Reshaping a nanobody surface against a Streptomyces DUF6299 domain

The target was a DUF6299 domain-containing protein from Streptomyces, possibly one domain of a longer chain. The binder was a nanobody, a single antibody domain of 126 residues. Both chains are numbered sequentially from the first residue shown, so the nanobody numbers follow no antibody scheme.

Target sequence: MTETVTVDAPARLAADGNVTVSGTYRCADSKGPTFVSSSIGQKDSTNRYAIGGTVAECDGKVHRWENKSKPAPATLKRGKADVEATIVELRPMEGLGGLPLPHFHAALKKNVTLSKA

Starting nanobody sequence: DVQLVESGGGLVQAGGSLRVSCAASGRDLNFNIMGWFRQAPGKEREFVAAILVQIDLKYYADSVKGRFTISRDSAKNTVYLQMNSLKPEDTAVYYCAASQRRQPDVENVLDFFEYWGQGTQVTVSS

Predicted structure:
């Protein structure tokens, strides 16, 4: 079974500054809390902005994800952007108070257009 | 050639507050987790707080919950630890740590953290 995450084009920038990114995912064999995380960047900025997170269900079936956040302060513009999406599991490990460590099930970086919502 | 440099340690009275900082420098600062550990004399290094960068999730050791706050300034590649209501048992060297690992395939949890600072001393007097 192949674990995957996809990113829809375009991503959306609302008038109020909210950014929405979305796609599909498929994962299996998760032992702990698992999430679809996403970030967005644009060429004329060195910063990447985290765009929410969606709780992932890793049952081997295809599901949709949608993340929405308002990066502060508004520095994103309509136009070319890139989105990175990951399926990340928090694996509790023995020792050090049970600190959960990240385990990546899948990742995709995709060029998109950041369009008016 | 990643370097982590802590600052802001010092002597403070019990009940007081202190903020320590960790600045990252070098190439490829795309960390998946950043955090703070501490080590008191004669004790094992222990976890204090961490940020899982991918989901901006903050995790705290039980002994510091409600008193310590971790935060990160991604533009400056800097992580902070605000320590309030300090107690003498918080006395330790505080270490900044970070990792770019994507898989927790380590035998020792401390080995998951690839980068460590030199530490900053925090001393809480009664």
């Amino acid at each position: 079974m192949t674990e995957t995450v996809t990113v829809d084009a375009p991503a959306r920038l609302a008038a109020d500054g909210n950014v929405t990114v979305s796609g599909t995912y498929r994962c299996a064999d998760s032992k702990g809390p698992t999430f679809v995380s996403s970030s967005i960047g644009q060429k004329d900025s060195t910063n990447r902005y985290a765009i929410g997170g969606t709780v992932a269900e890793c049952d081997g079936k295809v599901h949709r994800w949608e993340n929405k956040s308002k990066p502060a302060p508004a520095t994103l513009k309509r136009g070319k952007a890139d989105v990175e999406a990951t399926i990340v599991e928090l694996r509790p490990m023995e020792g050090l108070g049970g600190l959960p460590l990240p385990h990546f099930h899948a990742a995709l970086k995709k060029n998109v257009t950041l369009s008016k919502a | 050639d990643v370097q982590l440099v802590e600052s802001g340690g010092g002597l403070v009275q019990a009940g007081g507050s202190l903020r320590v900082s960790c600045a990252a420098s070098g190439r490829d600062l795309n960390f998946n987790i950043m955090g703070w550990f501490r080590q008191a004399p004669g004790k094992e290094r222990e976890f204090v707080a961490a940020i899982l960068v991918q989901i901006d999730l903050k995790y705290y050791a039980d002994s510091v919950k409600g008193r310590f706050t971790i935060s990160r300034d991604s533009a400056k590649n800097t992580v902070y630890l605000q320590m309030n209501s300090l107690k003498p048992e918080d006395t330790a060297v505080y270490y900044c740590a970070a990792s770019q690992r994507r898989q927790p395939d380590v035998e020792n949890v401390l080995d998951f953290f690839e980068y460590w600072g030199q530490g900053t001393q925090v001393t809480v007097s009664s």

Every structure and every binding outcome described here was computed from modelled complexes; none was measured.

The nanobody addressed a largely greasy surface made of target strands, with Phe35, Ser37, Leu90 and Leu101 to Phe104, and a neighboring loop, with Met93, Leu96, Leu99 and Pro100. From its second binding loop (CDR2), Leu52 and Ile55 packed against Leu90, Ile55 also met Phe35, and Gln54 hydrogen-bonded to Ser37. In the third loop (CDR3), Arg102 formed a salt bridge with target Glu84 and paired backbone to backbone with Phe104. Nearby, Gln103 hydrogen-bonded to His103, Pro104 lay against Leu101 and His103, and Phe112 covered Leu101 and Pro102. Binder framework residues Phe37 and Phe47 rested on Leu96. This design was the first current lead.

The variant Ala50Leu/Leu52Met/Arg102Ser/Pro104His was scored, with two changes in CDR2 and two in CDR3. Predicted verdict: a large loss, and the current lead stayed. Before the changes, binder Ala50 only grazed target Leu99, Leu52 packed on Leu90, Arg102 held Glu84 and Phe104, and Pro104 met Leu101 and His103. The new complex could not be placed reliably, so its contacts cannot be read. Serine has no charge to pair with Glu84, which may have contributed, but four changes came together and none can be blamed alone.

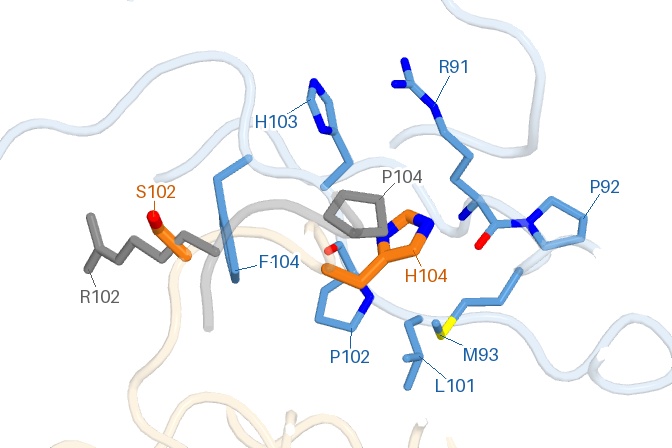
Pro104His and Arg102Ser near target Arg91, Leu101, His103 and Phe104, with the old side chains gray, the new ones orange and the target's residues blue. Each close-up shows one of several predicted models, with close polar atoms joined by dashes; only those that persist from model to model count as bonds in the text.

For the Phe112Leu variant, a single change in CDR3, predicted affinity relative to the current lead fell sharply, and the change was not kept. Phe112 had packed on target Leu101 and Pro102. No dependable pose emerged for the leucine version. Leucine is greasy too, but smaller and without an aromatic ring, so a plausible inference is that this patch needs the ring's broad, flat face.

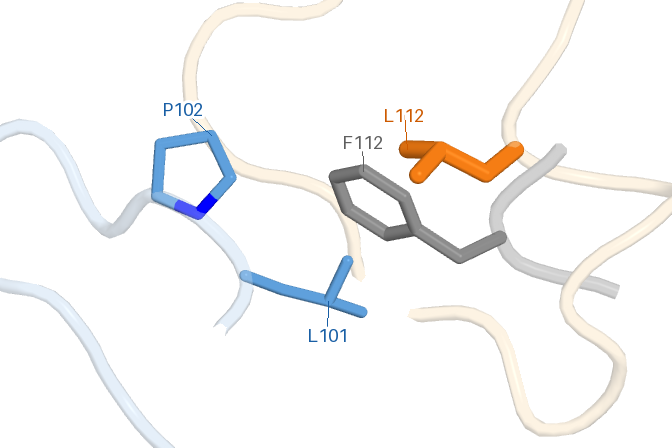
Phe112Leu beside target Leu101 and Pro102.

Here Ala50Leu/Arg102Leu/Val109Ile/Phe112Lys was examined. Binding to the target was predicted to be greatly diminished by it, and the current lead was unchanged. Val109 had packed on target Met93 and Leu96, while Arg102 and Phe112 held the contacts already described. Again the model offered no trustworthy placement. Lysine puts a charge where Phe112 had met greasy Leu101 and Pro102, a likely handicap, though the shares of the four changes cannot be separated.

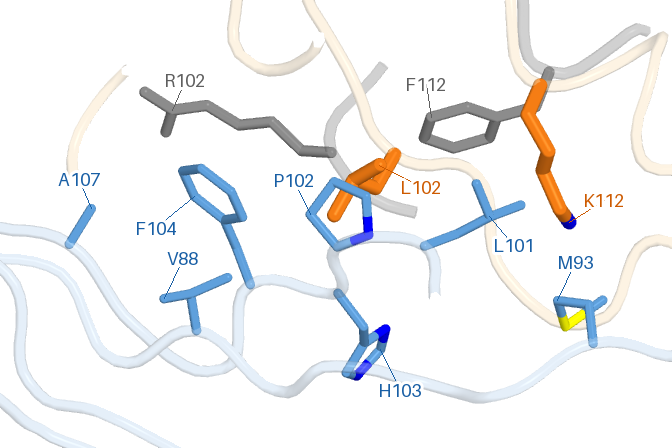
Arg102Leu and Phe112Lys laid onto the earlier design's pose, near target Met93, Leu101, Pro102 and Phe104.

Gln54Pro, in CDR2, was predicted to be binding-neutral, and the current lead was kept. Gln54 had hydrogen-bonded to target Ser37 and packed on Phe104; Pro54 gave up both and lay against the target's Ala50 instead. Around it, binder Ala50 gained Leu99, Leu52 gained Pro102, and Ile55 exchanged Leu90 for Ser37, while Phe47 lost Leu96. The inference is that the glutamine's polar contact was worth little overall, since nearby packing could make up for it.

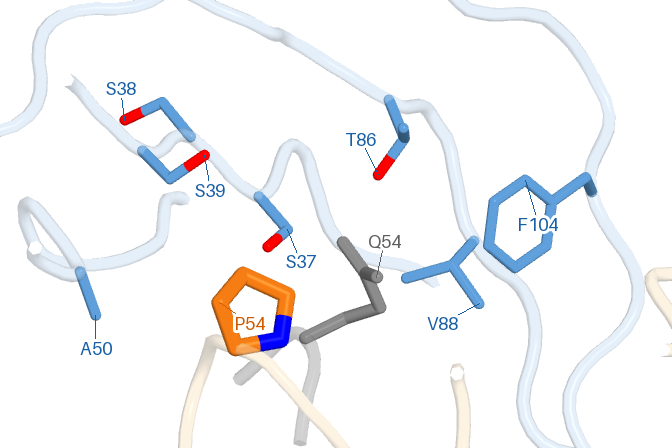
Gln54Pro near target Ser37, Ala50, Val88 and Phe104.

The variant Val106Gly, in CDR3, was scored next. Predicted verdict: a loss, so valine stayed. Residue 106 only grazed target Met93 both before and after. The differences lay elsewhere: Phe47 lost Leu96 and Gln103 lost its hydrogen bond to His103, while Pro104 picked up Met93. Glycine has no side chain and is unusually flexible, so the change may have loosened the loop rather than removed a direct contact.

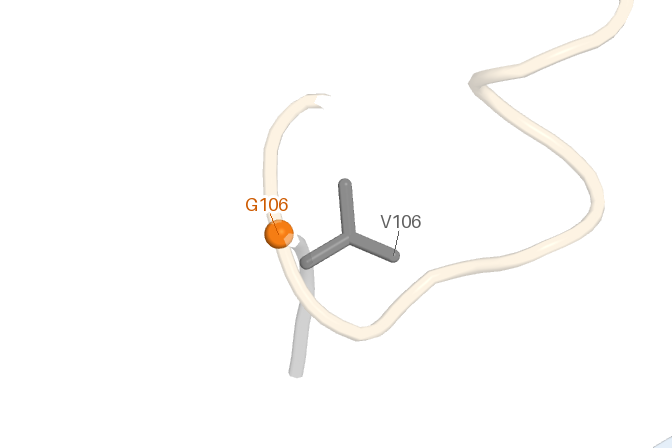
Val106Gly, with no target residue close enough to be drawn.

For the Arg102Phe variant, predicted affinity relative to the current lead fell by a large margin, and arginine was retained. Arg102 had combined a salt bridge to target Glu84 with backbone pairing and packing at Phe104. The phenylalanine version gave no pose that could be relied on. Phenylalanine cannot form the salt bridge and brings a bulky ring; either could have hurt, and this result alone does not say which.

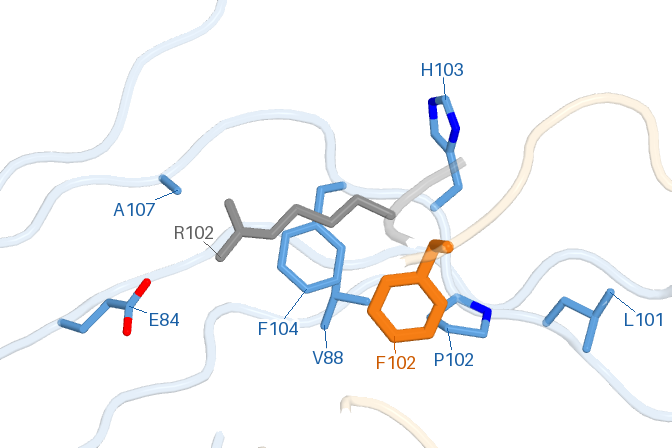
Arg102Phe laid onto the earlier design's pose, near target Glu84, Pro102, His103 and Phe104.

Here Pro104Tyr was examined. Binding to the target was predicted to be diminished by it, and proline stayed in the current lead. Pro104 had packed on target Leu101 and His103. Tyr104 kept Leu101 and reached Met93, but lost His103. The larger side chain made a new contact without a net benefit, which suggests that bulk was poorly accommodated here.

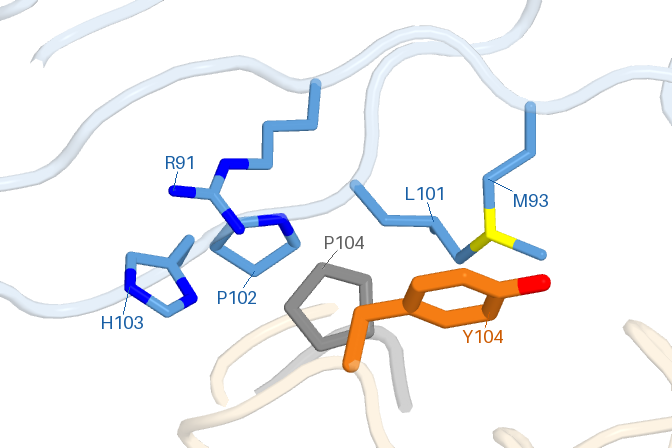
Pro104Tyr near target Met93, Leu101 and His103.

Val109Ala, in CDR3, was predicted to be a gain for binding, and it was carried forward. Val109 had packed on target Met93 and Leu96; Ala109 kept both and added Gly95. Binder Ala50 also gained Leu99, although Leu52 lost Leu90 and Leu110 lost Leu96. Alanine is smaller than valine, and the likely advantage was a closer fit against the loop. The current lead now had Ala109.

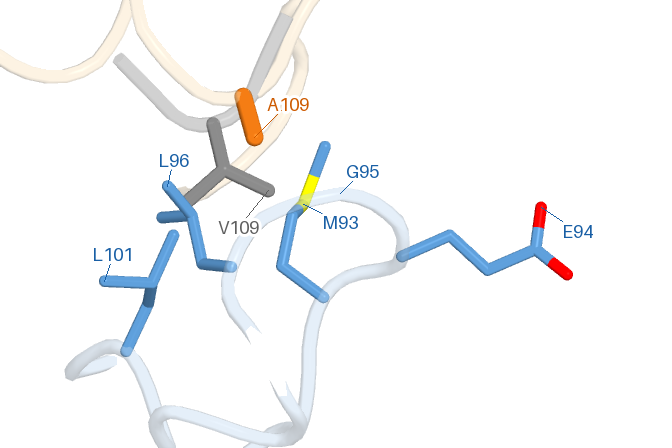
Val109Ala near target Met93, Gly95 and Leu96.

The variant Leu52Phe/Gln103Arg/Pro104Ile/Phe113Asp was scored on the new lead. Predicted verdict: a large loss, and none of the four was kept. In that lead Leu52 packed on target Pro100, Gln103 hydrogen-bonded to His103 and to the backbone of Phe104, Pro104 touched Arg91, Leu101 and His103, and Phe113 packed on Leu99. The altered complex had no reliable placement. Aspartate sets a negative charge where Phe113 had met greasy Leu99, a probable penalty, but the changes were not tested apart.

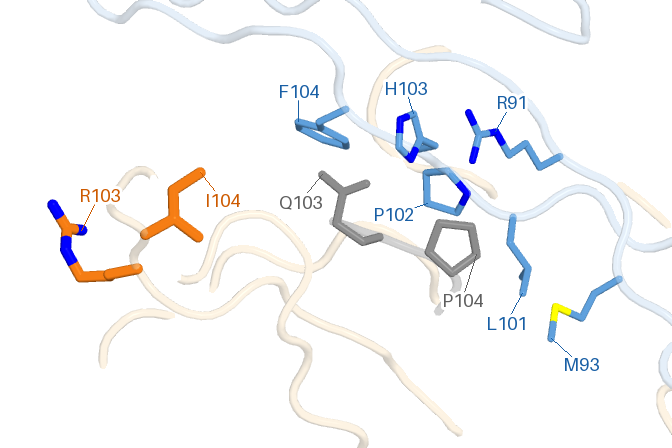
Pro104Ile and Gln103Arg laid onto the earlier design's pose, near target Arg91, Leu101, His103 and Phe104.

For the Arg102Thr variant, predicted affinity relative to the current lead stayed about level, and arginine was kept. In this lead Arg102 no longer showed the salt bridge to Glu84, only its backbone pairing and packing at target Phe104. Thr102 preserved both. The charge therefore seemed to contribute little in this context.

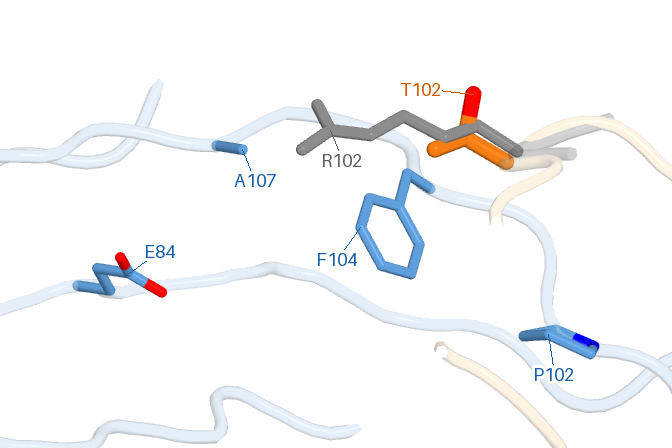
Arg102Thr near target Glu84, Pro102 and Phe104.

Here Leu57Ile/Tyr59Trp/Ala109Gly/Phe112Thr was examined. Binding to the target was predicted to be diminished by it, and the current lead stood. Tyr59 had hydrogen-bonded to the backbone of target Gly97 and Gly98; Trp59 kept the packing on Gly98, Leu99 and Pro100 but not those bonds. Ile57 retained a slight touch on Leu90 and lost Pro100. Gly109 only brushed Met93, and Thr112 only brushed Leu101. New contacts from Leu52, Pro104 and Val106 did not compensate. Lost greasy surface at 109 and 112 is a reasonable suspect, though the four changes cannot be ranked.

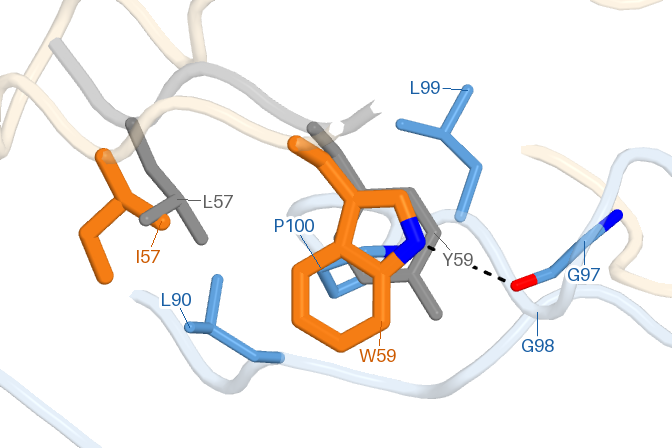
Tyr59Trp and Leu57Ile near target Leu90, Gly98, Leu99 and Pro100.

Pro104Ala was predicted to be a gain for binding, and it joined the current lead beside Ala109. Pro104 had packed on target Arg91, Leu101 and His103. Ala104 kept the first two and met His103 through a hydrogen bond from its own backbone. Ile33, in the first binding loop (CDR1), gained Pro102, and Gln103 gained packing on His103. Set against the loss with tyrosine, this points to a preference for a small side chain.

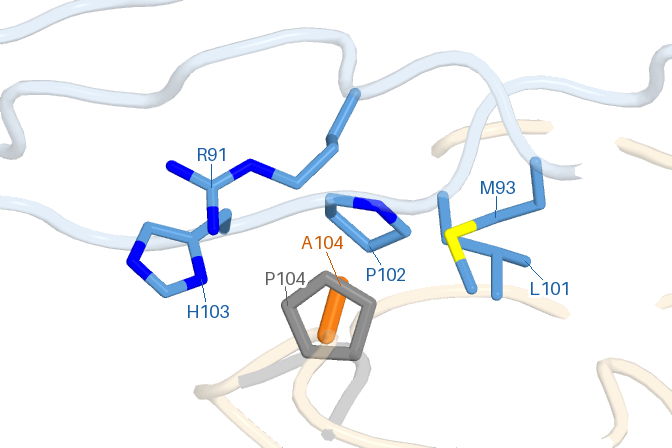
Pro104Ala near target Arg91, Leu101 and His103.

The variant Arg102Met was scored on that lead. Predicted verdict: a loss, so arginine remained. Met102 kept both the backbone pairing and the packing at target Phe104, just as threonine had done in the preceding lead. The listed contacts do not explain why methionine fared worse.

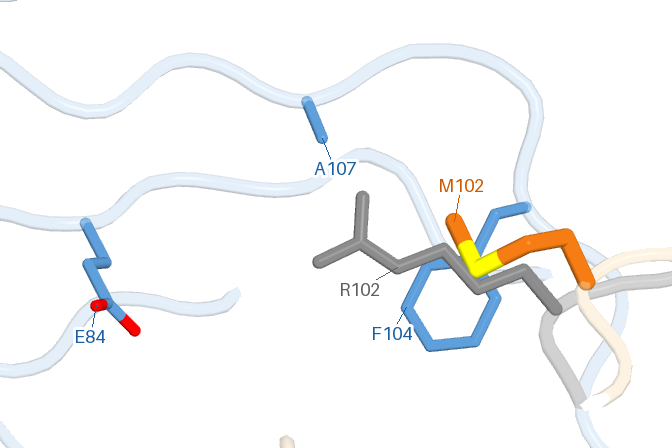
Arg102Met near target Glu84, Phe104 and Ala107.

For the Leu52Ile/Gln54Ile/Ile55Phe/Gln103Ser variant, predicted affinity relative to the current lead rose, and all four changes were carried forward. Ile52 kept target Pro102 and added Leu90 and Pro100. Gln54 had used its backbone to hydrogen-bond Ser37 while packing on Phe104; Ile54 gave up the bond but packed on Ser37, Val88 and Phe104. Phe55 kept Phe35 and Leu90 and added Val88. Ser103 merely grazed His103, losing glutamine's hydrogen bonds. Ile33 gained Leu99, while Tyr59 lost Gly98 and Phe113 lost Leu99. Wider greasy contact from CDR2 probably outweighed the lost polar ones, but no single change can claim the gain.

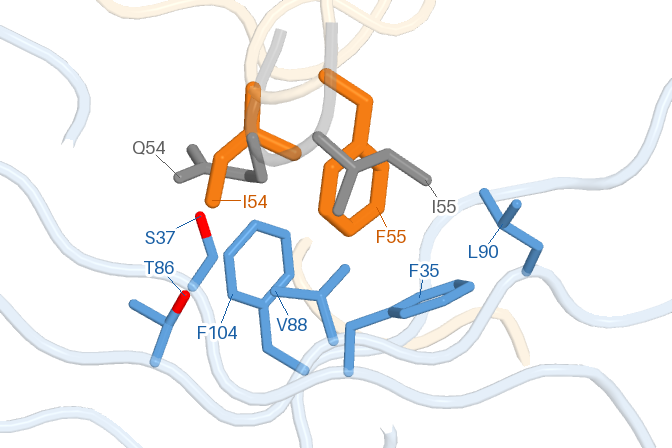
Gln54Ile and Ile55Phe near target Phe35, Ser37, Val88, Leu90 and Phe104.

Here Ile54Thr/Arg102Trp/Ser103Glu/Asp105Leu was examined. Binding to the target was predicted to be greatly diminished by it, and the current lead was untouched. Ile54 had packed on target Ser37, Val88 and Phe104, Arg102 had paired with Phe104, Ser103 had grazed His103, and Asp105 had formed a salt bridge with Arg91. The new complex could not be positioned with confidence. Leucine cannot replace that salt bridge, which may be part of the cost, but the four effects are entangled.

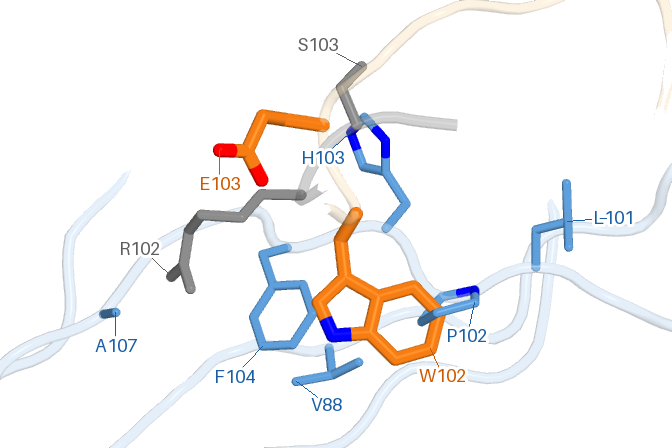
Arg102Trp and Ser103Glu laid onto the earlier design's pose, near target Pro102, His103 and Phe104.

Ser103Leu was predicted to be binding-neutral, and serine was kept. Ser103 had barely met target His103, whereas Leu103 packed on it. Phe113 also gained Leu99, but Asp105 lost its salt bridge with Arg91. The greasy gains and the lost charge pair may have roughly cancelled.

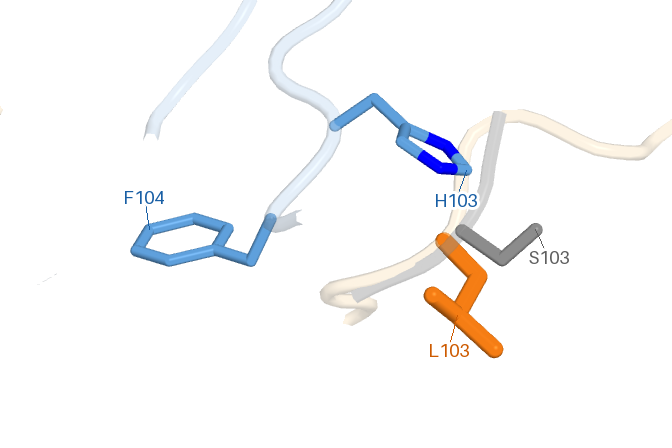
Ser103Leu near target His103 and Phe104.

The variant Arg102Val was scored. Predicted verdict: neutral, and arginine stayed. Val102 kept the backbone pairing and packing at target Phe104. As with threonine, a smaller uncharged side chain seemed to be tolerated.

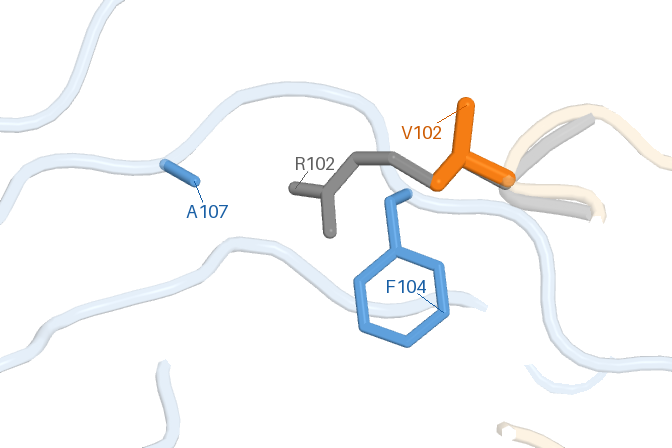
Arg102Val near target Phe104 and Ala107.

For the Asn32Ile/Ile52Met/Tyr59Lys/Phe113Trp variant, predicted affinity relative to the current lead fell, and none of the changes was kept. Ile32 held target Phe104 and added Pro102, but Met52 lost Pro102 and Lys59 lost Pro100. Trp113 only skimmed Leu96, Leu99 and Leu101, where Phe113 had packed on Leu101. Contacts from Ile33 to Leu99, Ile54 to Val88 and Leu110 to Leu96 also vanished. Placing charged lysine on a greasy loop is a likely drawback, though its share is unknown.

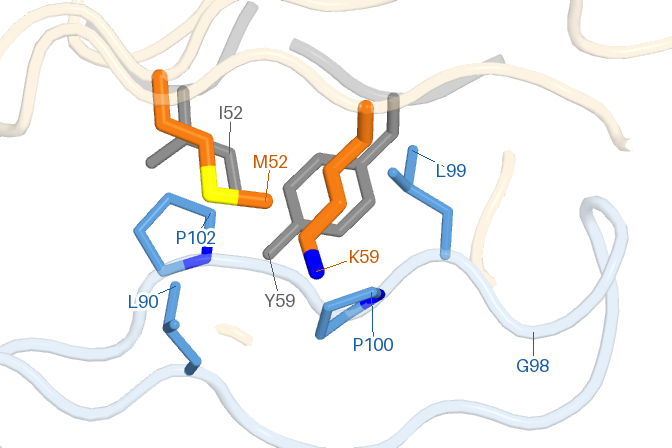
Ile52Met and Tyr59Lys near target Leu90, Leu99, Pro100 and Pro102.

The best design overall was therefore the lead carrying Leu52Ile, Gln54Ile, Ile55Phe, Gln103Ser, Pro104Ala and Val109Ala, predicted to bind far better than the start.

Final nanobody sequence: DVQLVESGGGLVQAGGSLRVSCAASGRDLNFNIMGWFRQAPGKEREFVAAIIVIFDLKYYADSVKGRFTISRDSAKNTVYLQMNSLKPEDTAVYYCAASQRRSADVENALDFFEYWGQGTQVTVSS

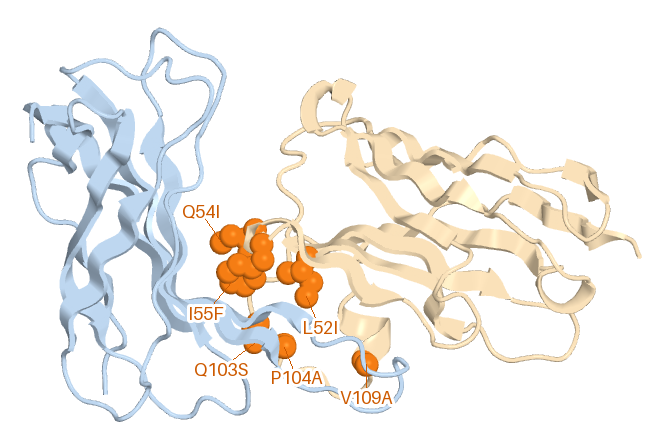
The whole final complex, target pale blue and binder pale orange, with the side chains that differ from the start as orange spheres.

The predictions favor a binder that covers this target's strands and adjoining loop with well-fitted greasy side chains. In CDR2, Ile52, Ile54 and Phe55 suit the patch formed by target Phe35, Val88, Leu90 and Phe104, although they arrived together with Ser103. In CDR3, position 112 favors phenylalanine over Leu101 and Pro102: leucine alone brought a large predicted loss, and lysine and threonine appeared only in losing groups. Positions 104 and 109 favor alanine, since tyrosine at 104 lost and alanine improved on the original residue at both. Position 102 accepted arginine, threonine or valine in the later leads, but methionine was worse there, and phenylalanine much worse in the starting design. Position 103 tolerated serine or leucine about equally. Val106 is best left alone, as glycine cost predicted binding. Tyr59 and Phe113 look worth keeping, but their replacements were tried only in groups. The salt bridge from Asp105 to target Arg91 is less certain: replacing Asp105 was part of a large predicted loss, yet the bridge disappeared with Ser103Leu at no net cost. What the predictions advise against is bulk at 104, a smaller or charged residue at 112, and, more tentatively, charge at 59 or 113, where the target offers mainly greasy surface.